User: The target is a bacterial DUF3859 domain-containing protein.

Target sequence: MFTRHSLNLLAGIALLCGGVTTNAQASDMSSELARIRQATQRFRDINVALSEGYVIPPPGHCVDAHAEGEPRQLGAMGIHLVRPDLLGITAVSPRVNGVGTNTDFTRPTVLVYEPQAQGRHELVAVENMVFAQAWHAAGHVTRPEFHGNQYYQVIDNPLTAVDEAHGFEPHYELHIWLYRENPAGMFMPFNVRVKCLGEH

Starting binder: RFRRDMDPLELMQFVNGATDEDFEEMARAAREGATPEEREELDRLLELVKGERDFFLMFLFAALLIKILMRQKAAQ

Predicted complex (target, then binder):
Amino acid sequence: MFTRHSLNLLAGIALLCGGVTTNAQASDMSSELARIRQATQRFRDINVALSEGYVIPPPGHCVDAHAEGEPRQLGAMGIHLVRPDLLGITAVSPRVNGVGTNTDFTRPTVLVYEPQAQGRHELVAVENMVFAQAWHAAGHVTRPEFHGNQYYQVIDNPLTAVDEAHGFEPHYELHIWLYRENPAGMFMPFNVRVKCLGEH
Amino acid sequence: RFRRDMDPLELMQFVNGATDEDFEEMARAAREGATPEEREELDRLLELVKGERDFFLMFLFAALLIKILMRQKAAQ
């Protein structure tokens, strides 16, 4: 709907510029989402992801909202496959160096799968994550964003026994639900349409 | 009980509860298909993960292991 107060100008330019700018911004994200899909569609076969260096971080479980201390009705994320080289994980101290600041979703640091019957896995989302220390050491003052969508901060709550960060140091992450619609929003952490088998 | 015919996803999950003996067995299996550089890295990661069950060291070991084993299967 583009009928807001710009109609007074009827030079057409202000309305068209406003509408064109809005449409161009939406088209820019839509075009980038299409590029991300094209760059990641091979990962619908989980064996391709495994062959390219994506691994399940121990303990290798399917993440759901209830297990994270959140309302069960929020749904789940799935099984995360993480690519350590994109995170700057090293075999020496410090285990996380300052170069793992990838925010390019055409090379996502994380792929998210829903476990299916008969041992199959369905790709449901792509995700980027960066360690907060590495991100800020690279000179950034604010969290990373994707088209105005700020990454979520993930850290352990010291007042609980829940390992909210799943063994990772504090980090920022953002899901894009590119392969399974999320009624709560394309960038929301949990998806009610994702289920973890054996965790009902 | 590492098995060479484990599904790659099963293998990744297996690493989480693996003993030192399991890691040694996995490394031995992967060495057959490893390049000289990969073999050196595999031996290094093996000793590090045995010395400390660090989350990130297990990550790096699993990533290298699966890469080598998947390449071997694709060549067959």

Model: All structures and binding outcomes here are computed predictions, not experimental measurements.

User: Is the A63I design worse at binding than the starting binder?

Model: Yes, it is predicted to be worse, so the start remains the parent. Binder Ala63, in helix 4, only grazes target Gly53 and Val55, and the isoleucine design cannot be placed reliably. There may be too little room for a larger, branched side chain.

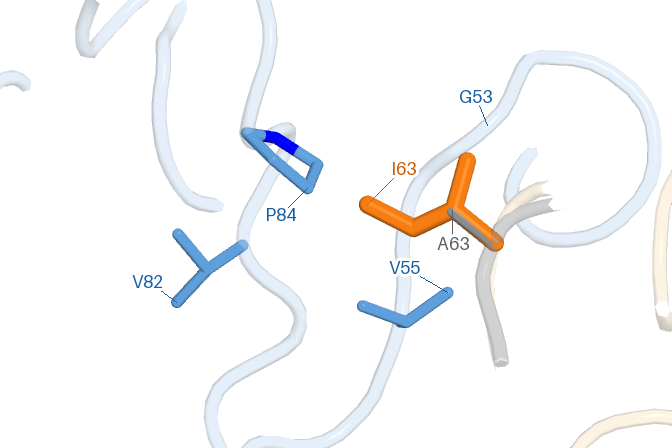
A63I overlaid on the parent's pose near target Gly53, Val55 and Pro84, with the old side chain gray, the new one orange and target residues blue. Each close-up shows one of several predicted models, with close polar atoms joined by dashes; a bond that most other predictions lack is treated as absent in the text.

User: In what direction, if any, would K50A move binding?

Model: Predicted binding stays put, and the mutation is not kept. Neither lysine nor alanine at this binder loop position holds a steady contact with the target. A few added contacts from helix 4 to target Val55 and Pro84 bring no clear benefit.

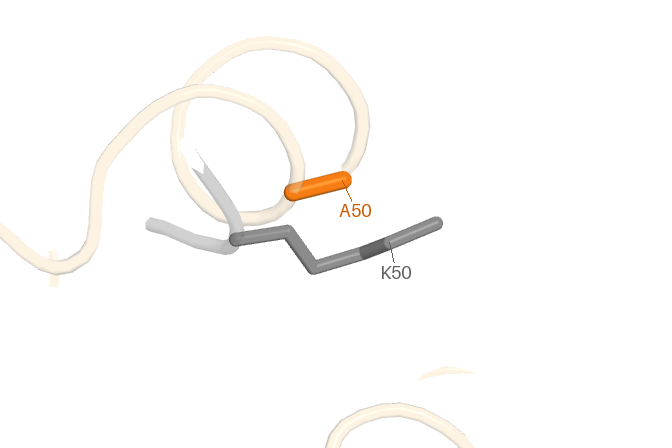
K50A, with no target residue near enough to be drawn.

User: Is M12F a help, a hindrance or neither?

Model: A predicted hindrance. Binder Met12, in helix 1, rests against target Leu50, Val55 and Ile56, whereas the phenylalanine design has no dependable pose. A rigid ring probably fits this surface less well than a slimmer, flexible chain.

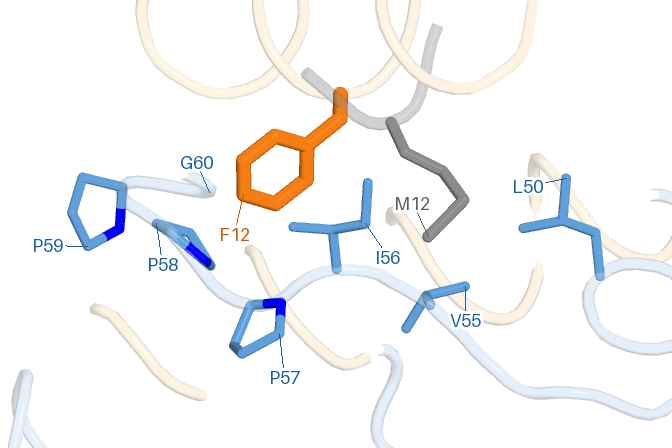
M12F beside target Leu50, Val55, Ile56 and Pro57.

User: Is N16I with F56V bad news for binding?

Model: Yes, modelled binding is weaker. Binder Asn16 in helix 1 has no stable partner, while Phe56 in helix 4 lies against target Ile89 and Val96. The new contacts are uncertain. Valine may be too short to reach that hydrophobic pair, but either mutation could be responsible.

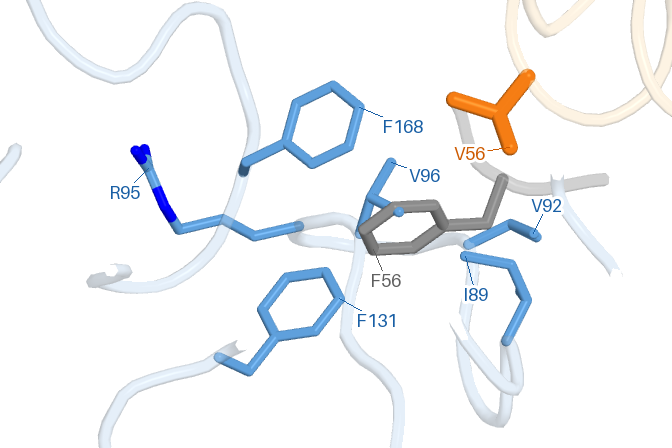
F56V near target Ile89, Val96, Phe131 and Phe168.

User: What's the verdict on F56G?

Model: Unfavourable, with weaker predicted binding, so the start is still the parent. Glycine removes the ring that meets target Ile89 and Val96, and no convincing pose emerges. Lost hydrophobic packing is a likely cause, and glycine may also loosen helix 4.

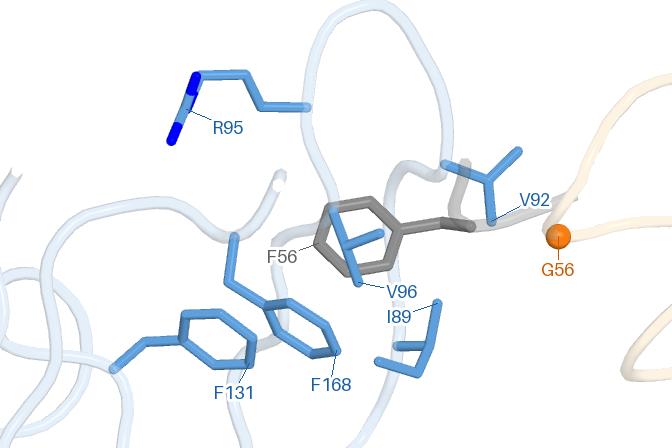
F56G near target Ile89, Arg95, Val96 and Phe168.

User: After L57Y, does the binder bind more or less avidly?

Model: Apparently neither; computed binding looks unchanged, and the parent stays. Binder Leu57, in helix 4, has no lasting target contact here. Tyrosine reaches target Val92, but binder Leu9 loses target His121, and the two changes may offset each other.

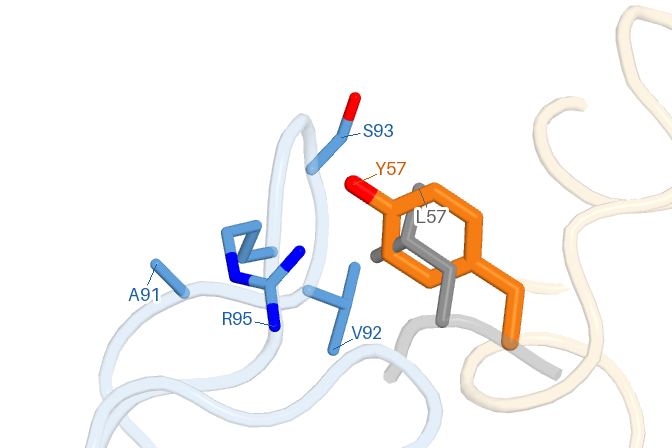
L57Y beside target Ala91, Val92, Ser93 and Arg95.

User: Is the F56Y design worse at binding than the parent?

Model: No, it is predicted to be far better, and it becomes the parent. Binder Tyr56 keeps target Ile89 and Val96, adds Arg95, Phe131 and Phe168, and hydrogen-bonds to the backbone of Glu169. The added hydroxyl plausibly anchors the ring among these residues without sacrificing its packing. Helix 1 contacts shift too, with binder Met12 trading target Leu50 and Val55 for Pro57 and Pro58.

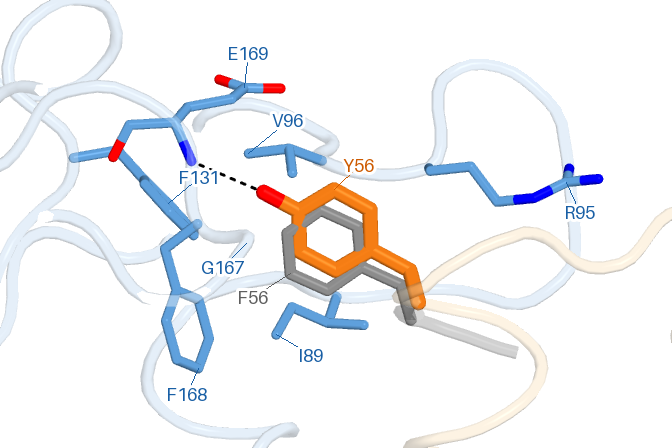
F56Y among target Ile89, Arg95, Val96, Phe131, Phe168 and Glu169.

User: Which way, if any, would L45R with F59N move binding?

Model: Sharply downward in the prediction, so neither is kept. In the parent, Leu45 of helix 3 just brushes target Ala91, while Phe59 of helix 4 touches target Val55, Pro57, Pro58, Val82, Pro84, Ile89 and Phe168. The double mutant has no trustworthy placement. A polar amide in that hydrophobic patch is the likelier culprit, though the arginine may contribute.

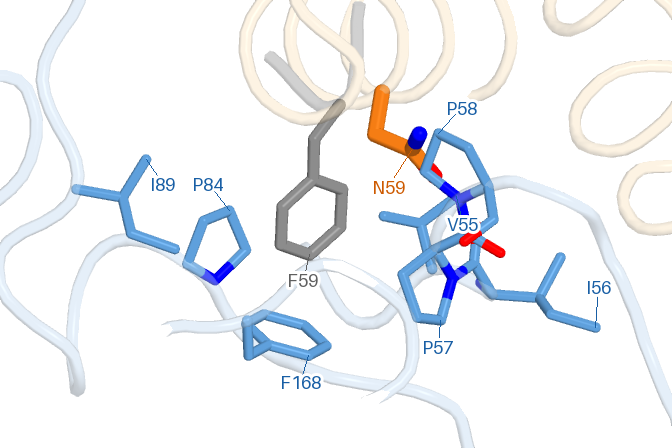
F59N overlaid on the parent's pose near target Val55, Pro57, Pro84 and Phe168.

User: What about P8Q with E52L: a help, a hindrance or neither?

Model: A large predicted hindrance. Binder Pro8, in helix 1, sits against target Leu50, and the binder's loop residue Glu52 forms a salt bridge with target Arg95. With both replaced, the pose is unresolved. Leucine cannot pair with a charge and glutamine is more polar than proline, so either change could matter.

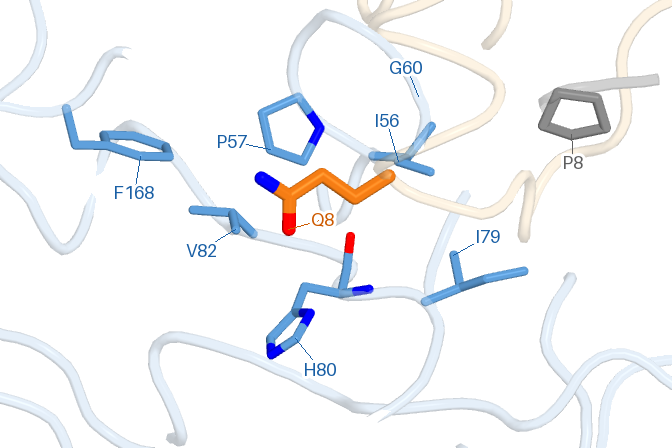
P8Q overlaid on the parent's pose, with target Ile56, Pro57, Gly60 and His80 among the residues drawn.

User: Is L57W bad news for binding?

Model: Yes, modelled binding is far worse. In the current parent, Leu57 touches target Ala91 and Arg95. Tryptophan keeps Ala91 and hydrogen-bonds to its backbone, but gives up Arg95, while binder Leu9 and Gln13 lose target Gly60. Tyrosine is tolerated here in the starting binder, so perhaps the still larger ring, now next to Tyr56, disturbs how the binder sits.

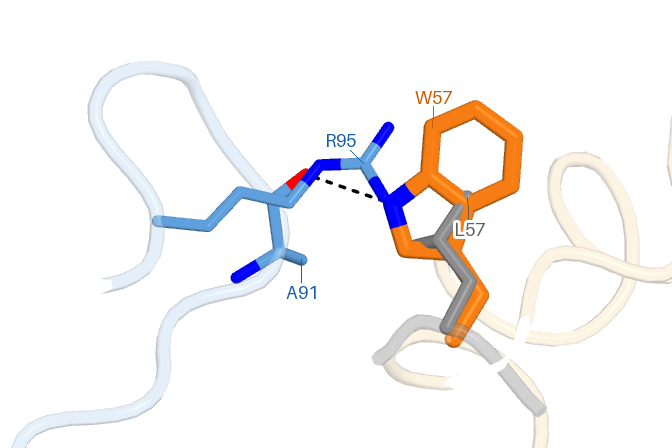
L57W beside target Ala91 and Arg95.

User: What's the verdict on F55Y?

Model: Unfavourable, with weaker binding expected, so the parent keeps Phe55. This helix 4 residue lies against target Pro58, Gly167 and Phe168. Tyrosine retains all three and adds hydrogen bonds to the backbone of target Pro58 and His166, so the contacts do not explain the drop. Possibly those bonds fail to repay the cost of taking the hydroxyl out of water.

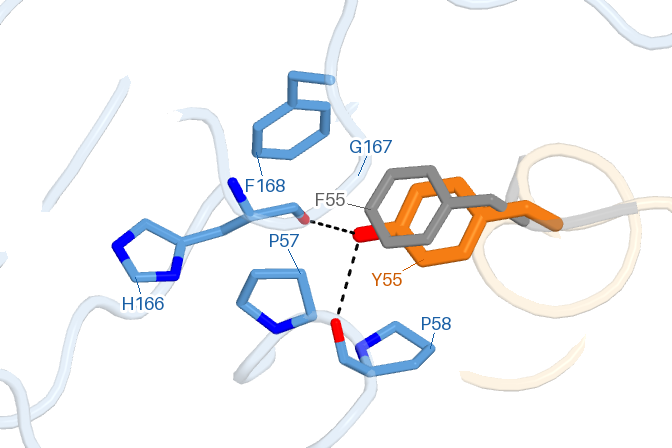
F55Y near target Pro58, His166, Gly167 and Phe168.

User: After M12N, does the binder bind more or less avidly?

Model: More avidly, the prediction suggests, and this design is the new parent. Binder Met12 touches target Ile56, Pro57, Pro58 and Gly60. Asparagine keeps only Ile56 but hydrogen-bonds to its backbone, and binder Leu9 moves from target Gly60 to Ile46, Leu50 and His121. A compact amide seems to suit this accessible backbone and may let helix 1 settle better.

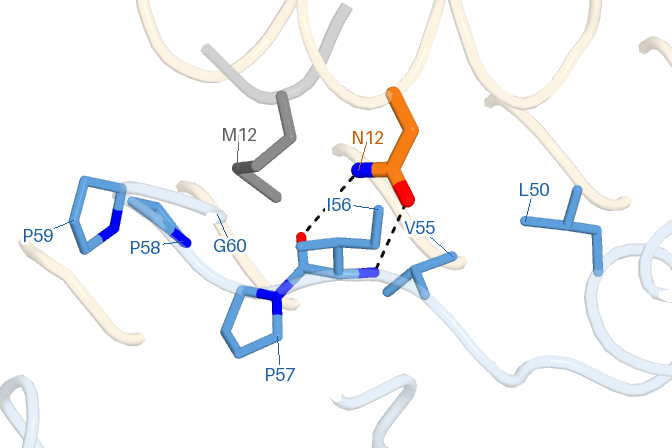
M12N beside target Leu50, Ile56, Pro57, Pro58 and Gly60.

User: Is the I66T design worse at binding than this parent?

Model: Yes, it is predicted to be worse. Binder Ile66, in helix 4, meets target Leu50 and Val55, and so does threonine, so the contacts alone give no reason. The smaller, more polar side chain presumably covers this hydrophobic pair less well.

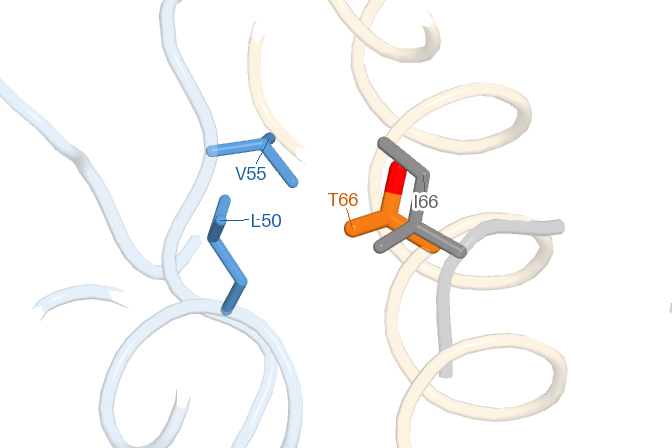
I66T beside target Leu50 and Val55.

User: In what direction, if any, would A63G move binding?

Model: In neither, by the prediction, and the parent keeps Ala63. That alanine now rests on target Val55 and Pro84, while glycine merely skims Val55. Binder Pro8 and Leu9 gain contacts with target Asn47 as binder Met70 loses target Asn47 and Ser51. Position 63 appears to tolerate shrinking better than growing.

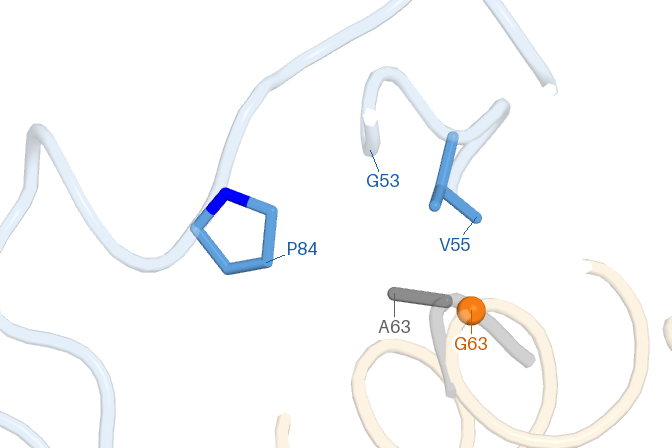
A63G near target Gly53, Val55 and Pro84.

User: Is F59I a help, a hindrance or neither?

Model: A predicted help, and it is carried forward. Binder Ile59 lets go of target Ile89 but keeps Val55, Pro57, Val82, Pro84 and Phe168. Binder Pro8 gains target Asn47 and Leu50, and the backbone of binder Leu9 hydrogen-bonds to Asn47, although binder Ala63 and Ile66 lose some packing. The patch seems to need a hydrophobic group but no ring, and a smaller one may ease the fit of helix 1.

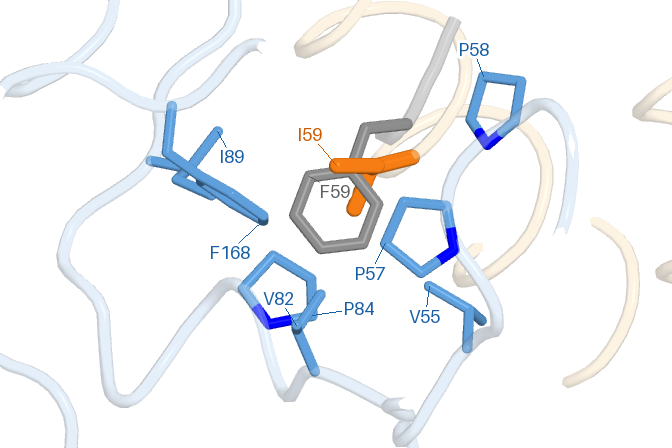
F59I among target Val55, Pro57, Val82, Pro84 and Phe168.

User: Is P8M with I66M bad news for binding?

Model: Yes, computed binding weakens, and both are dropped. Binder Met66 engages target Leu50 and Val55, which Ile66 now touches only lightly. Binder Met8 keeps target Leu50 but exchanges Asn47 for Ser51, and the hydrogen bond from binder Leu9 to Asn47 disappears. Proline may hold the backbone in place for that bond, but the two mutations' effects cannot be separated.

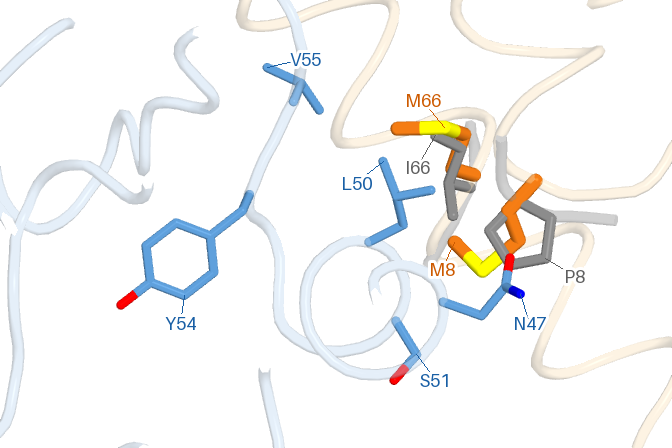
P8M and I66M near target Asn47, Leu50, Ser51 and Val55.

User: What's the verdict on I59L?

Model: Neutral. Predicted binding is about the same, so the parent keeps Ile59. Leucine likewise meets target Val55, Pro57, Val82, Pro84 and Phe168. Elsewhere, binder Glu52 gains a salt bridge to target Arg95 while binder Leu60 loses target Pro84. The patch appears to accept either branching pattern at this size.

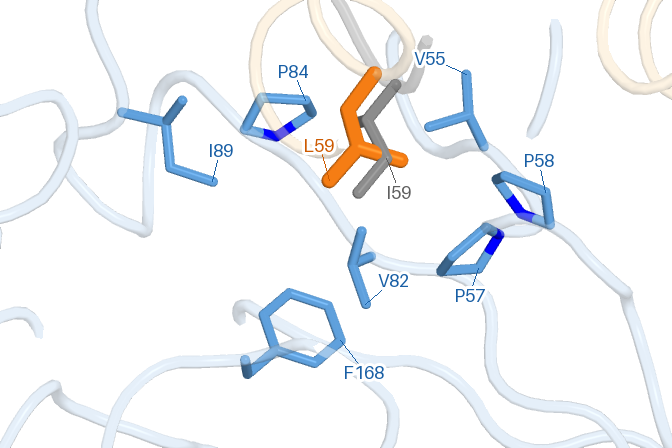
I59L among target Val55, Pro57, Val82, Pro84 and Phe168.

User: After D7T with L57A, does the binder bind more or less avidly?

Model: More avidly in the prediction, and both are kept. Binder loop position 7 hardly reaches target Asn47 as either aspartate or threonine. Binder Leu57 leans on target Ala91 and Arg95, whereas alanine only grazes Arg95, and binder Arg44 and Leu48 of helix 3 now meet Ala91. Less bulk may let that helix approach, but neither mutation can be credited alone.

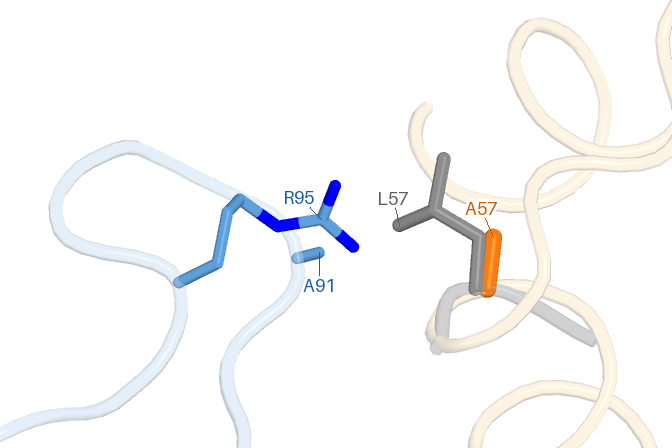
L57A beside target Ala91 and Arg95.

User: Which design is best overall?

Model: The one carrying D7T, M12N, F56Y, L57A and F59I. It is predicted to bind far better than the start, with a confidently modelled interface.

Its sequence: RFRRDMTPLELNQFVNGATDEDFEEMARAAREGATPEEREELDRLLELVKGERDFYAMILFAALLIKILMRQKAAQ

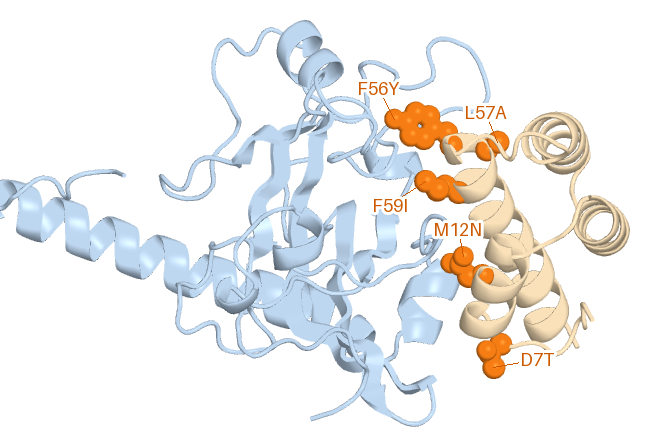
The whole final complex, with the target pale blue, the binder pale orange and side chains that differ from the start as orange spheres.

User: What does this target want from a binder?

Model: The predictions favour closely fitted hydrophobic packing, supported by a few hydrogen bonds to the target's backbone. Helix 4 carries much of it. Binder Tyr56 gives the clearest gain, lying against target Ile89, Arg95, Val96 and Phe168 and bonding to the backbone of Glu169. Binder position 59 does best with isoleucine or leucine in the patch around target Val55, Val82 and Pro84. Binder Phe55 and Met58 cover target Pro58, and binder Leu60 meets target Pro84 and Ile89.

On helix 1, the favoured arrangement has Pro8 and Leu9 against target Asn47 and Leu50, and binder Asn12 and Asn16 offering small amides to the backbone of target Ile56. Elsewhere, binder Arg44 and Leu48 rest on target Ala91, and binder Asp54 pairs its negative charge with target Arg95.

The predictions disfavour extra bulk in the form of phenylalanine at binder position 12, tryptophan at 57 or isoleucine at 63. They also argue against removing the ring at 56, adding a hydroxyl at 55, or using a polar residue at 66 and probably at 59. More contacts or an extra hydrogen bond do not by themselves mean better predicted binding, and a smaller side chain can do better when the rest of the binder fits well around it.